Client: My target is the REDY-like protein HapK from Actinomycetes: MLRAVYVRTLKPGVTDEQFIEAWMPPGTTLDSYPARVSISHSLTDERQVISVFEVDIPAEHLADALPGLVHPDSAQRLSEVVESTQLEAVYEEATSFGKPHQSGFVSPPTRS

My starting nanobody is: EVQLVESGGGLVQPGGSLTLSCAASGSTFNILVMAWYRQAPGKKRELVAGIISLGRTNYMDSVKGRFTISRDNAKNSVYLQMNSLRAEDTAVYYCAAVQLPPAEFTGYWGQGTLVTVSS

Co-folded model of the target and the binder:
């Protein structure tokens, strides 16, 4: 399991939809996207977001997988919605444990 | 941008050896992965071997023990030493790289180099 992690400040007034559209590959929908993605908003900075891409492939396979994960023009398109990037990194999962996302907490509805 | 140039392909007899080279040029910062893929006629492209920037390697099962991938980070180059070659290793071999730019992943592919293993 790879996790690609991005911490970004969005430009003023940018919606989650506009942000997602910047990197989403052509012809791909939220339902058809080949990886799990979470986008989380900072509770202290209204324009800061964390994006986490969970891609269940070895790092060595990334080159073949990229056309299904990112828009070919994502660099230019993201420059139109992102003010700055504070982190971009790729991690391999070493271990995971604990309750699944639908655990014993009263889980809130999916946020956007 | 990054350009990848492969070299070292050719005709070799079964049991023979060949070394492929791939040089990356251009804006070569933060190359996370370099890899060799191959595609035989009528078949899907497949990963042969990969190496991450920290030096960890991975191989497809059929080449393990026969092929060795290596990387020279100072030259931004990757090499594939192929030993004990078999007819089924005949394919176009492609170099690929994944760069981690400030905004998103970017992938690059070379033009390919033909390896023919034939008596």

Where does it sit?

Consultant: Numbered sequentially along each chain, without an antibody scheme, the site spans the target's helical stretch from Ala59 to Leu66 and strand residues including Arg8, Glu88 and Val90. The binder's framework meets the helix, with Tyr37 hydrogen bonding to the backbone of target Glu60 and Arg45 pairing with target Asp64. CDR2's Arg56 forms salt bridges with target Glu60 and Glu92, while CDR3 reaches across helix and strands. All structures and binding effects here are computed predictions, not laboratory measurements.

Client: Is binding tighter or looser after the first step, Leu54Thr/Glu104Ala?

Consultant: Neither, really, in the prediction, so the start remains the parent sequence. CDR2 position 54 has no stable contact with either side chain. In CDR3, Glu104 rests against target Leu78, whereas alanine touches target Tyr6 and hydrogen bonds to it through the backbone. Binder Pro102 also gains a backbone bond to target Arg8. These exchanges may cancel out.

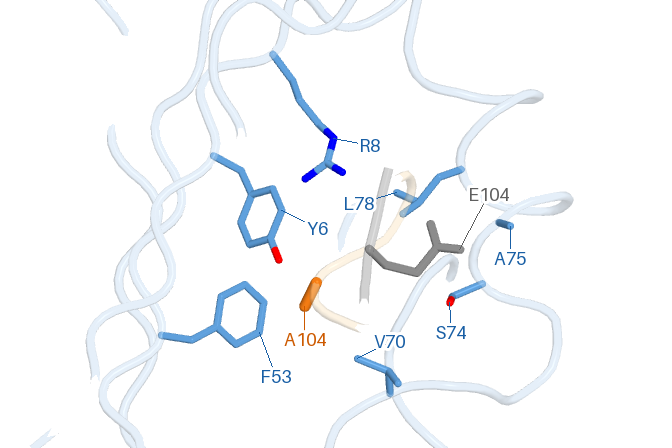
Glu104Ala, with the old side chain gray, the new one orange and target residues, including Tyr6, Arg8 and Leu78, blue. The close-ups each come from a single predicted structure, whose polar contacts are dashed; the description keeps to bonds found in a majority of the models.

Client: Describe how Phe105Leu binds compared with the parent sequence.

Consultant: It is predicted to bind more tightly and becomes the parent sequence. This CDR3 residue keeps target Leu66 and Val90 but gives up target Ala4, and binder Leu100 loses target Val90. A smaller, nonaromatic side chain may fit this hydrophobic patch more comfortably.

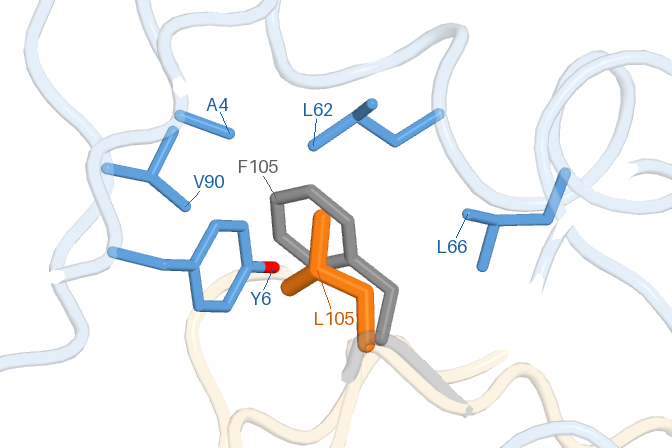
Phe105Leu among target Ala4, Leu66 and Val90.

Client: Does Ile52Pro reduce affinity?

Consultant: Yes, predicted affinity decreases, and the change is dropped. CDR2's Ile52 only grazes target Ala59 and Glu60, and proline just the latter. Binder Asn58 gains a hydrogen bond to target Glu60, but binder Arg56 loses its salt bridges. Proline's constrained backbone may reshape the loop that presents the arginine.

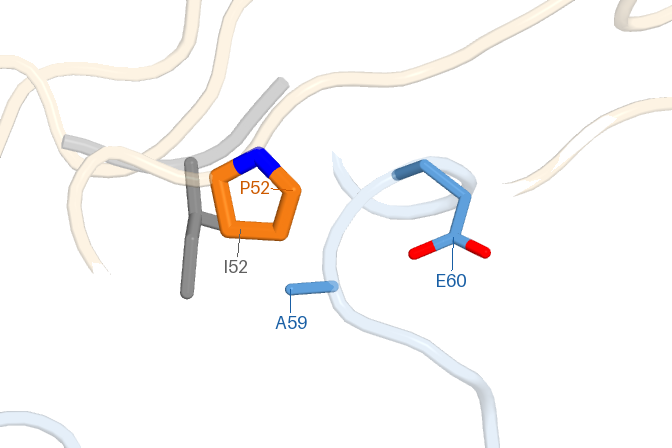
Ile52Pro beside target Ala59 and Glu60.

Client: How should Ala35Ser/Gly50Val rank against the parent sequence?

Consultant: Far below it in predicted binding. Both original residues, in CDR1 and CDR2, brush target Glu60. Serine loses that touch and valine presses against the glutamate, which loses its packing with binder Val33 and its hydrogen bond from binder Tyr37. Crowding is plausible, though the changes cannot be separated.

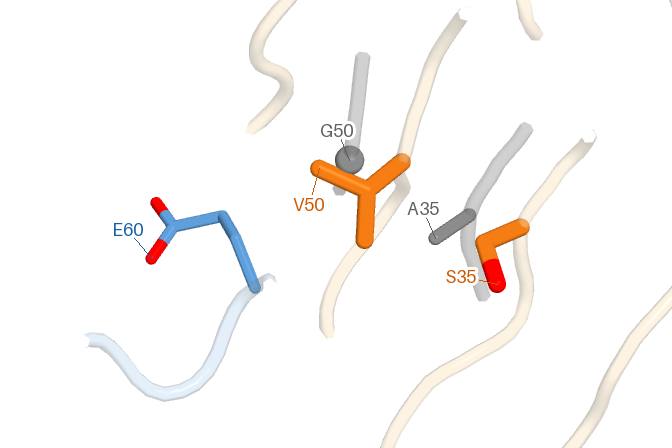
Ala35Ser/Gly50Val around target Glu60.

Client: Judge Val98Tyr: does binding drop?

Consultant: Yes, modelled binding drops sharply. CDR3's Val98 nestles against target Leu62, Ala63 and Leu66. Tyrosine loses Leu66, and further along the loop Leu100 leaves target Glu88 while Ala103 and Glu104 lose their bonds to target Arg8. The ring probably needs more room than the helix allows.

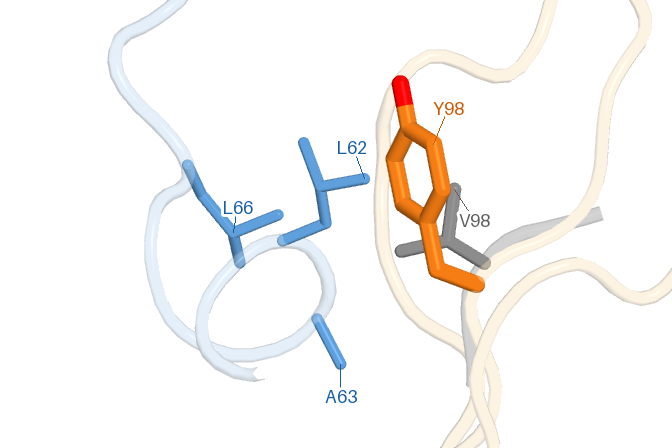
Val98Tyr facing target Leu62, Ala63 and Leu66.

Client: Tighter or looser after Val98Ile/Gly107Glu?

Consultant: Much looser, as computed. Isoleucine retains valine's partners. CDR3's Gly107 scarcely reaches target Leu66, whereas glutamate lies against target Ala63, Leu66 and Pro67, and binder Ile52 settles onto target Glu60. Added contact need not help: a charge on a nonpolar surface could be costly, as could extra bulk at 98.

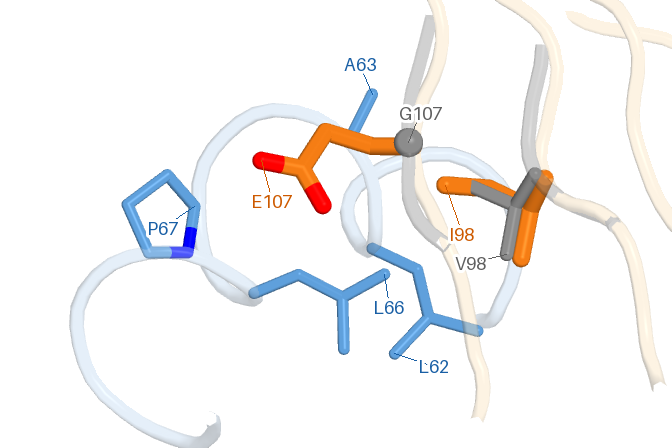
Val98Ile/Gly107Glu with target Leu62, Ala63, Leu66 and Pro67.

Client: How does Gly50His bind compared with the parent sequence?

Consultant: It is expected to bind far more weakly. Glycine sits just within reach of target Glu60, but the histidine variant cannot be placed reliably, so its contacts are unknown. Taken with the earlier valine, this suggests little space at binder position 50.

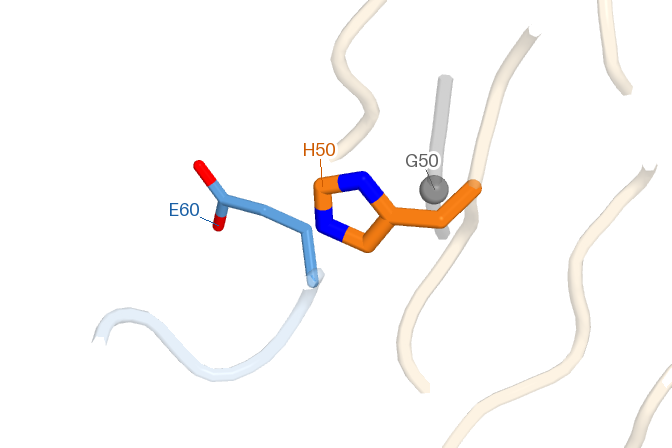
Gly50His near target Glu60.

Client: Does Val98Trp lower affinity?

Consultant: Yes, computed affinity falls. The binder shifts, with tryptophan on target Leu66 and Pro67 and off target Leu62 and Ala63, where CDR1 moves in. Binder Val33 loses target Glu60, and binder Tyr37 loses target Glu60 and Asp64. The large ring seems to be accommodated at the framework's expense.

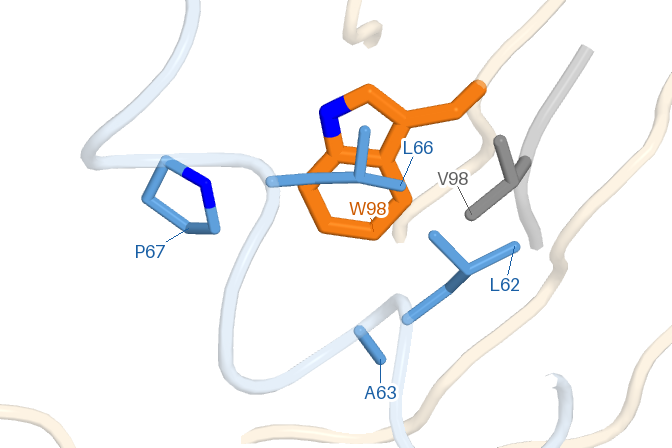
Val98Trp with target Leu62, Ala63, Leu66 and Pro67.

Client: Where does Glu104Thr/Gly107Leu rank?

Consultant: Below the parent sequence in predicted binding. In that parent, Glu104 forms a salt bridge with target Arg8 and touches target Val70 and Leu78; threonine meets target Ser74 instead. Leu107 reaches target Ala63 and Pro67, while binder Trp109 loses target Ala63 and binder Tyr37 loses its hydrogen bond. Leucine may displace the framework, but either change could be responsible.

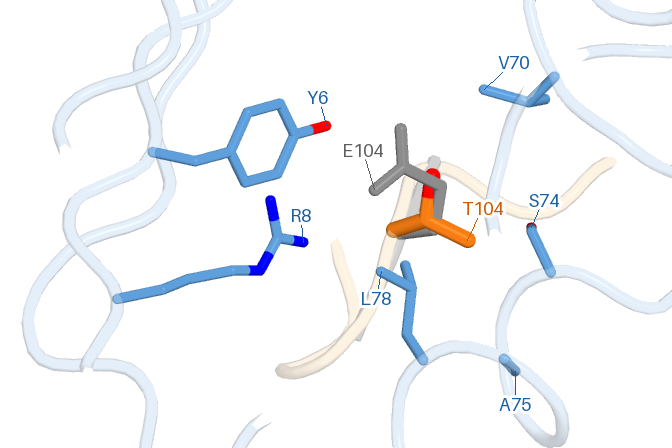
Glu104Thr among target Arg8, Val70, Ser74 and Leu78.

Client: Judge Glu104Leu: does binding fall?

Consultant: No, it is predicted to hold steady, and the parent sequence stays. Leucine gives up the salt bridge, keeps target Val70 and Leu78, and adds target Tyr6 and Trp23. Hydrophobic packing may compensate for the lost charge pair.

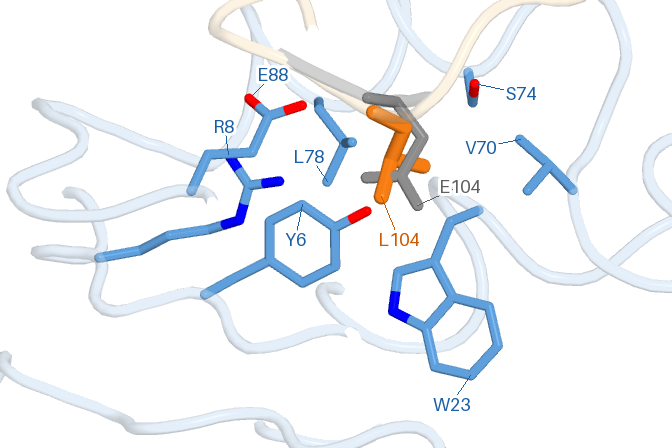
Glu104Leu among target Tyr6, Arg8, Trp23, Val70 and Leu78.

Client: Tighter or looser after Pro101Leu?

Consultant: Tighter, by prediction, so it joins Phe105Leu in the parent sequence. Proline only skims target Glu88, and leucine skims target Tyr6 and Glu88. The larger difference is next door: binder Pro102 gains backbone hydrogen bonds to target Arg8 and Thr85 and rests on target Glu88, although binder Glu104 loses target Arg8 and Leu78. Removing a proline may let CDR3 settle against the strands.

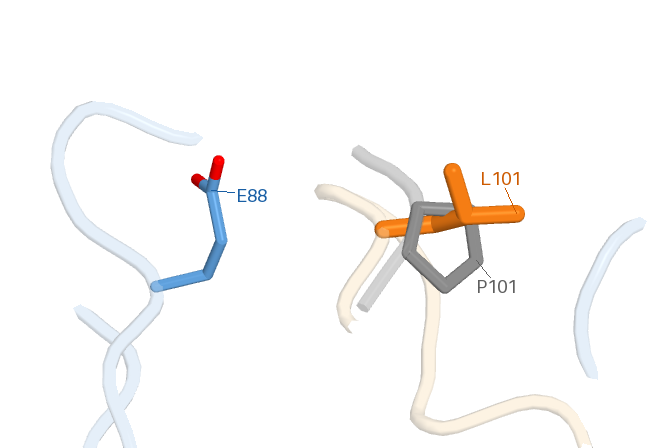
Pro101Leu beside target Glu88.

Client: Describe how Val98Tyr binds relative to this new parent sequence.

Consultant: Far more weakly, the prediction says. Valine still contacts target Leu62, Ala63 and Leu66, while the tyrosine variant has no trustworthy placement to interpret. The altered loop apparently makes the ring no more welcome.

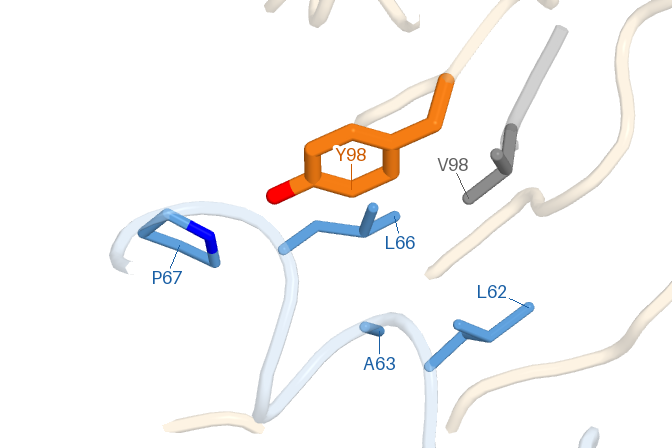
Val98Tyr near target Leu62, Ala63, Leu66 and Pro67.

Client: Does Thr57Ser reduce affinity?

Consultant: No, modelled affinity seems steady, and the change is not kept. This CDR2 position loses a faint touch on target Glu60. Binder Pro102 also loses its bond to target Thr85, which suggests that bond alone is not decisive.

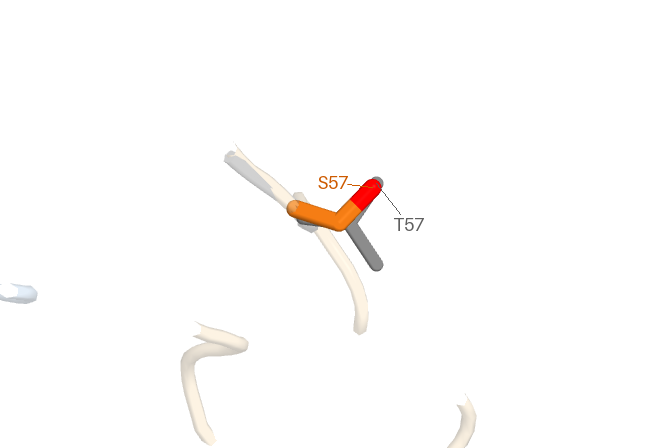
Thr57Ser, with no target residue close enough to draw.

Client: How should Val98Ile alone be ranked?

Consultant: Below the parent sequence in expected binding. Isoleucine holds target Leu62 and Ala63 but loses target Leu66, while binder Val33 picks up target Ala59. Even one extra carbon appears to disturb the fit against the helix.

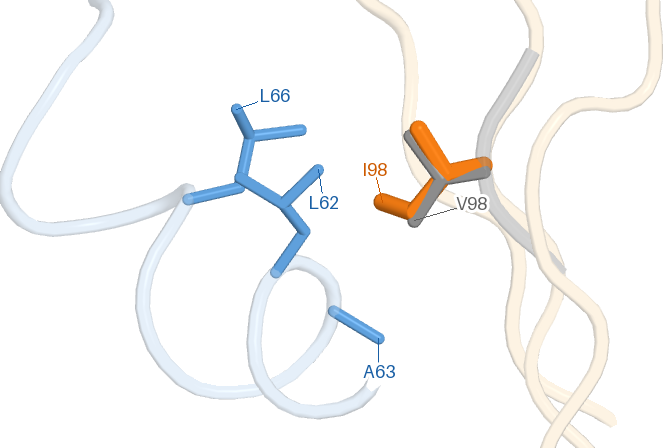
Val98Ile facing target Leu62, Ala63 and Leu66.

Client: Judge Leu105Phe: does binding drop?

Consultant: Yes, predicted binding drops steeply. Restoring phenylalanine regains target Ala4 alongside Leu66 and Val90, and binder Glu104 regains target Leu78. These contacts don't explain the loss, but the preference for leucine now appears in both directions.

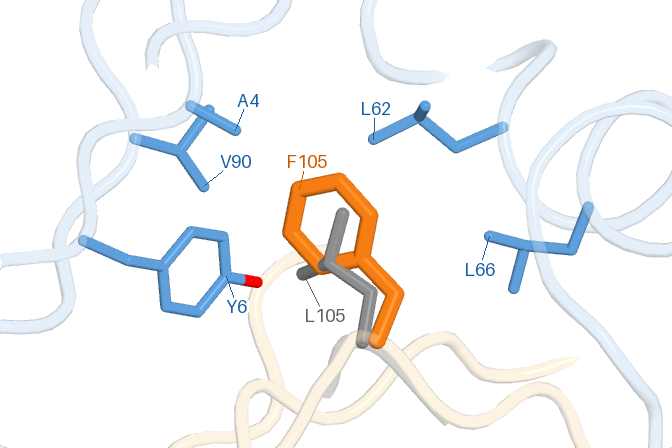
Leu105Phe among target Ala4, Leu66 and Val90.

Client: Tighter or looser after Ile51Leu?

Consultant: Neither, really, as modelled, so Ile51 stays. Either CDR2 residue makes only glancing contact with target Glu60. Binder Val33 gains target Ala59 and binder Leu105 gains a backbone hydrogen bond to target Tyr6, without evident benefit.

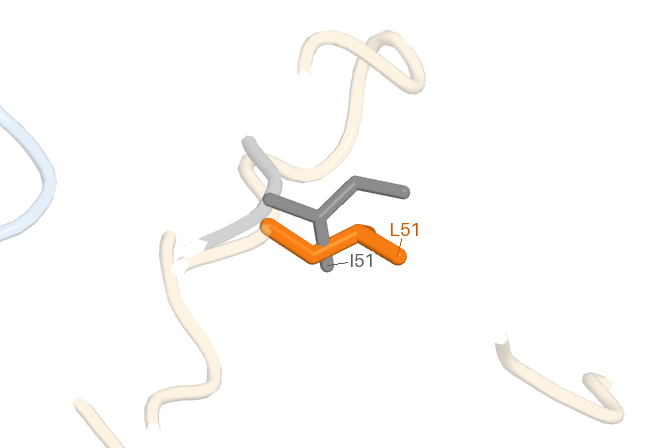
Ile51Leu, with no target residue near enough to show.

Client: How does Leu100Lys bind compared with the parent sequence?

Consultant: It is predicted to bind more weakly. CDR3's Leu100 lies across target Glu88 and Ala89. Lysine keeps only Glu88 and forms no salt bridge, despite the opposite charge. Binder Pro102 also loses target Arg8, Thr85 and Glu88, so leucine's packing may help hold the loop on the strands.

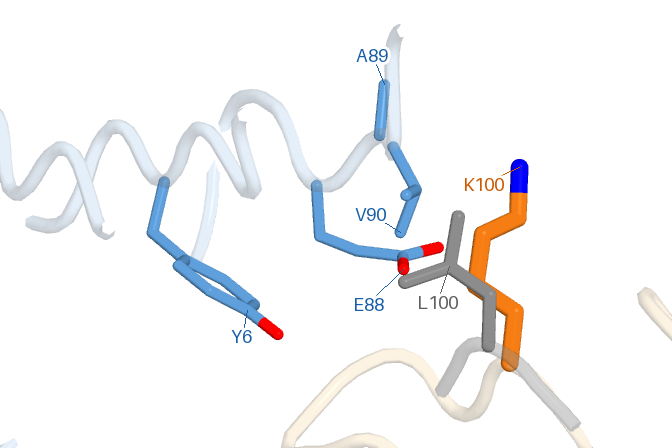
Leu100Lys with target Tyr6, Glu88, Ala89 and Val90.

Client: Does Glu104Gly/Thr106Tyr reduce affinity?

Consultant: No, predicted affinity increases, and both changes enter the parent sequence. Glu104, by now hydrogen bonded to target Ser74 and touching target Ala75, becomes a glycine that merely brushes target Tyr6 and Arg8. Thr106 hardly reaches target Leu66, whereas tyrosine rests on target Ala75. Glycine may make room for the ring to take over that contact, but neither change can be credited alone.

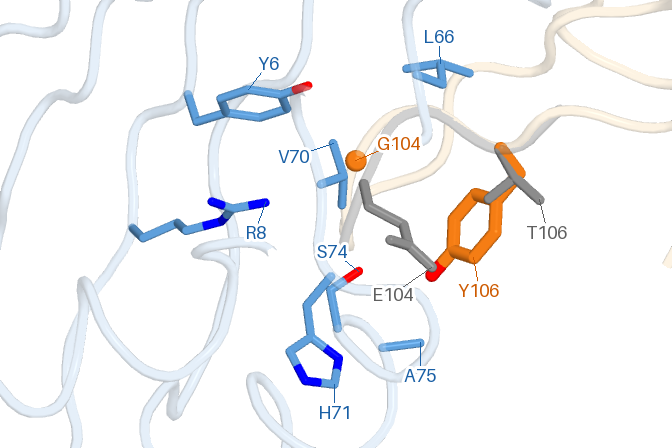
Glu104Gly/Thr106Tyr with target Tyr6, Arg8, Leu66, Ser74 and Ala75.

Client: Where does Val33Ile/Gly107Thr rank?

Consultant: Below the parent sequence in computed binding. CDR1 position 33 trades target Glu60 for Ala59 and Leu62. Threonine leans on target Ala63, where glycine only grazes target Leu66. Binder Leu105 gains target Leu62, but binder Val98 loses target Leu66. Either enlargement might unsettle the packing along the helix.

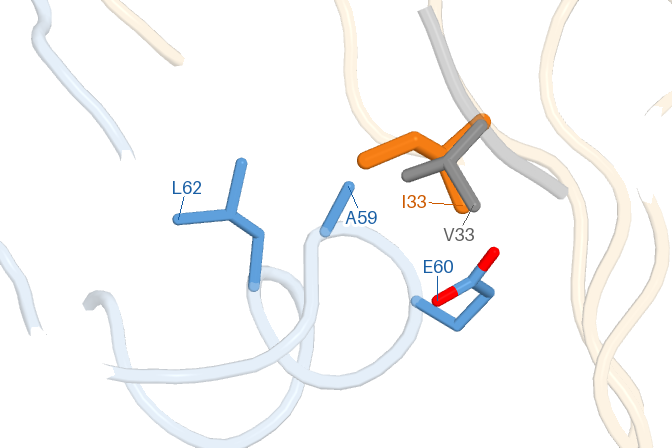
Val33Ile beside target Ala59, Glu60 and Leu62.

Client: Which design is best overall?

Consultant: The one carrying Pro101Leu/Glu104Gly/Phe105Leu/Thr106Tyr, predicted to bind far better than the start, with a confidently modelled interface. Its sequence is: EVQLVESGGGLVQPGGSLTLSCAASGSTFNILVMAWYRQAPGKKRELVAGIISLGRTNYMDSVKGRFTISRDNAKNSVYLQMNSLRAEDTAVYYCAAVQLLPAGLYGYWGQGTLVTVSS

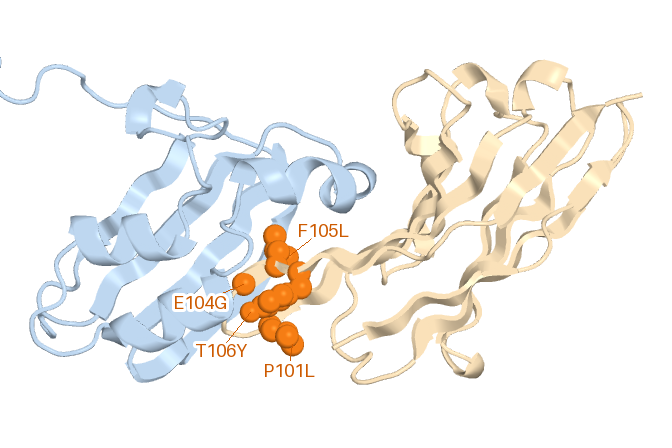
The whole final complex, with the target pale blue, the binder pale orange and side chains that differ from the start as orange spheres.

Client: What does this target want from a binder?

Consultant: The predictions favor polar partners for its acidic residues: binder Arg45 for target Asp64, binder Arg56 for target Glu60 and Glu92, and binder Tyr37 for the backbone of target Glu60. Binder Val33, Leu47, Asn58 and Trp109 pack around them. This rests mostly on modelled contacts, since few of these positions are varied.

On the nonpolar surface formed by target Leu62, Ala63, Leu66, Ala89 and Val90, they favor modest aliphatic side chains: valine at binder position 98 and leucine at 100 and 105. Leucine at 101 is preferred to proline, apparently because the CDR3 backbone then meets the strands better. Glycine at 104 with tyrosine at 106 is favored as a pair, and 104 need not be charged.

They disfavor the larger residues tried at 98, phenylalanine at 105, lysine at 100, proline at 52 and bulk at 50. Glycine is also the safer choice at 107, though its replacements all come with another change. Throughout, fit appears to matter more than added contact.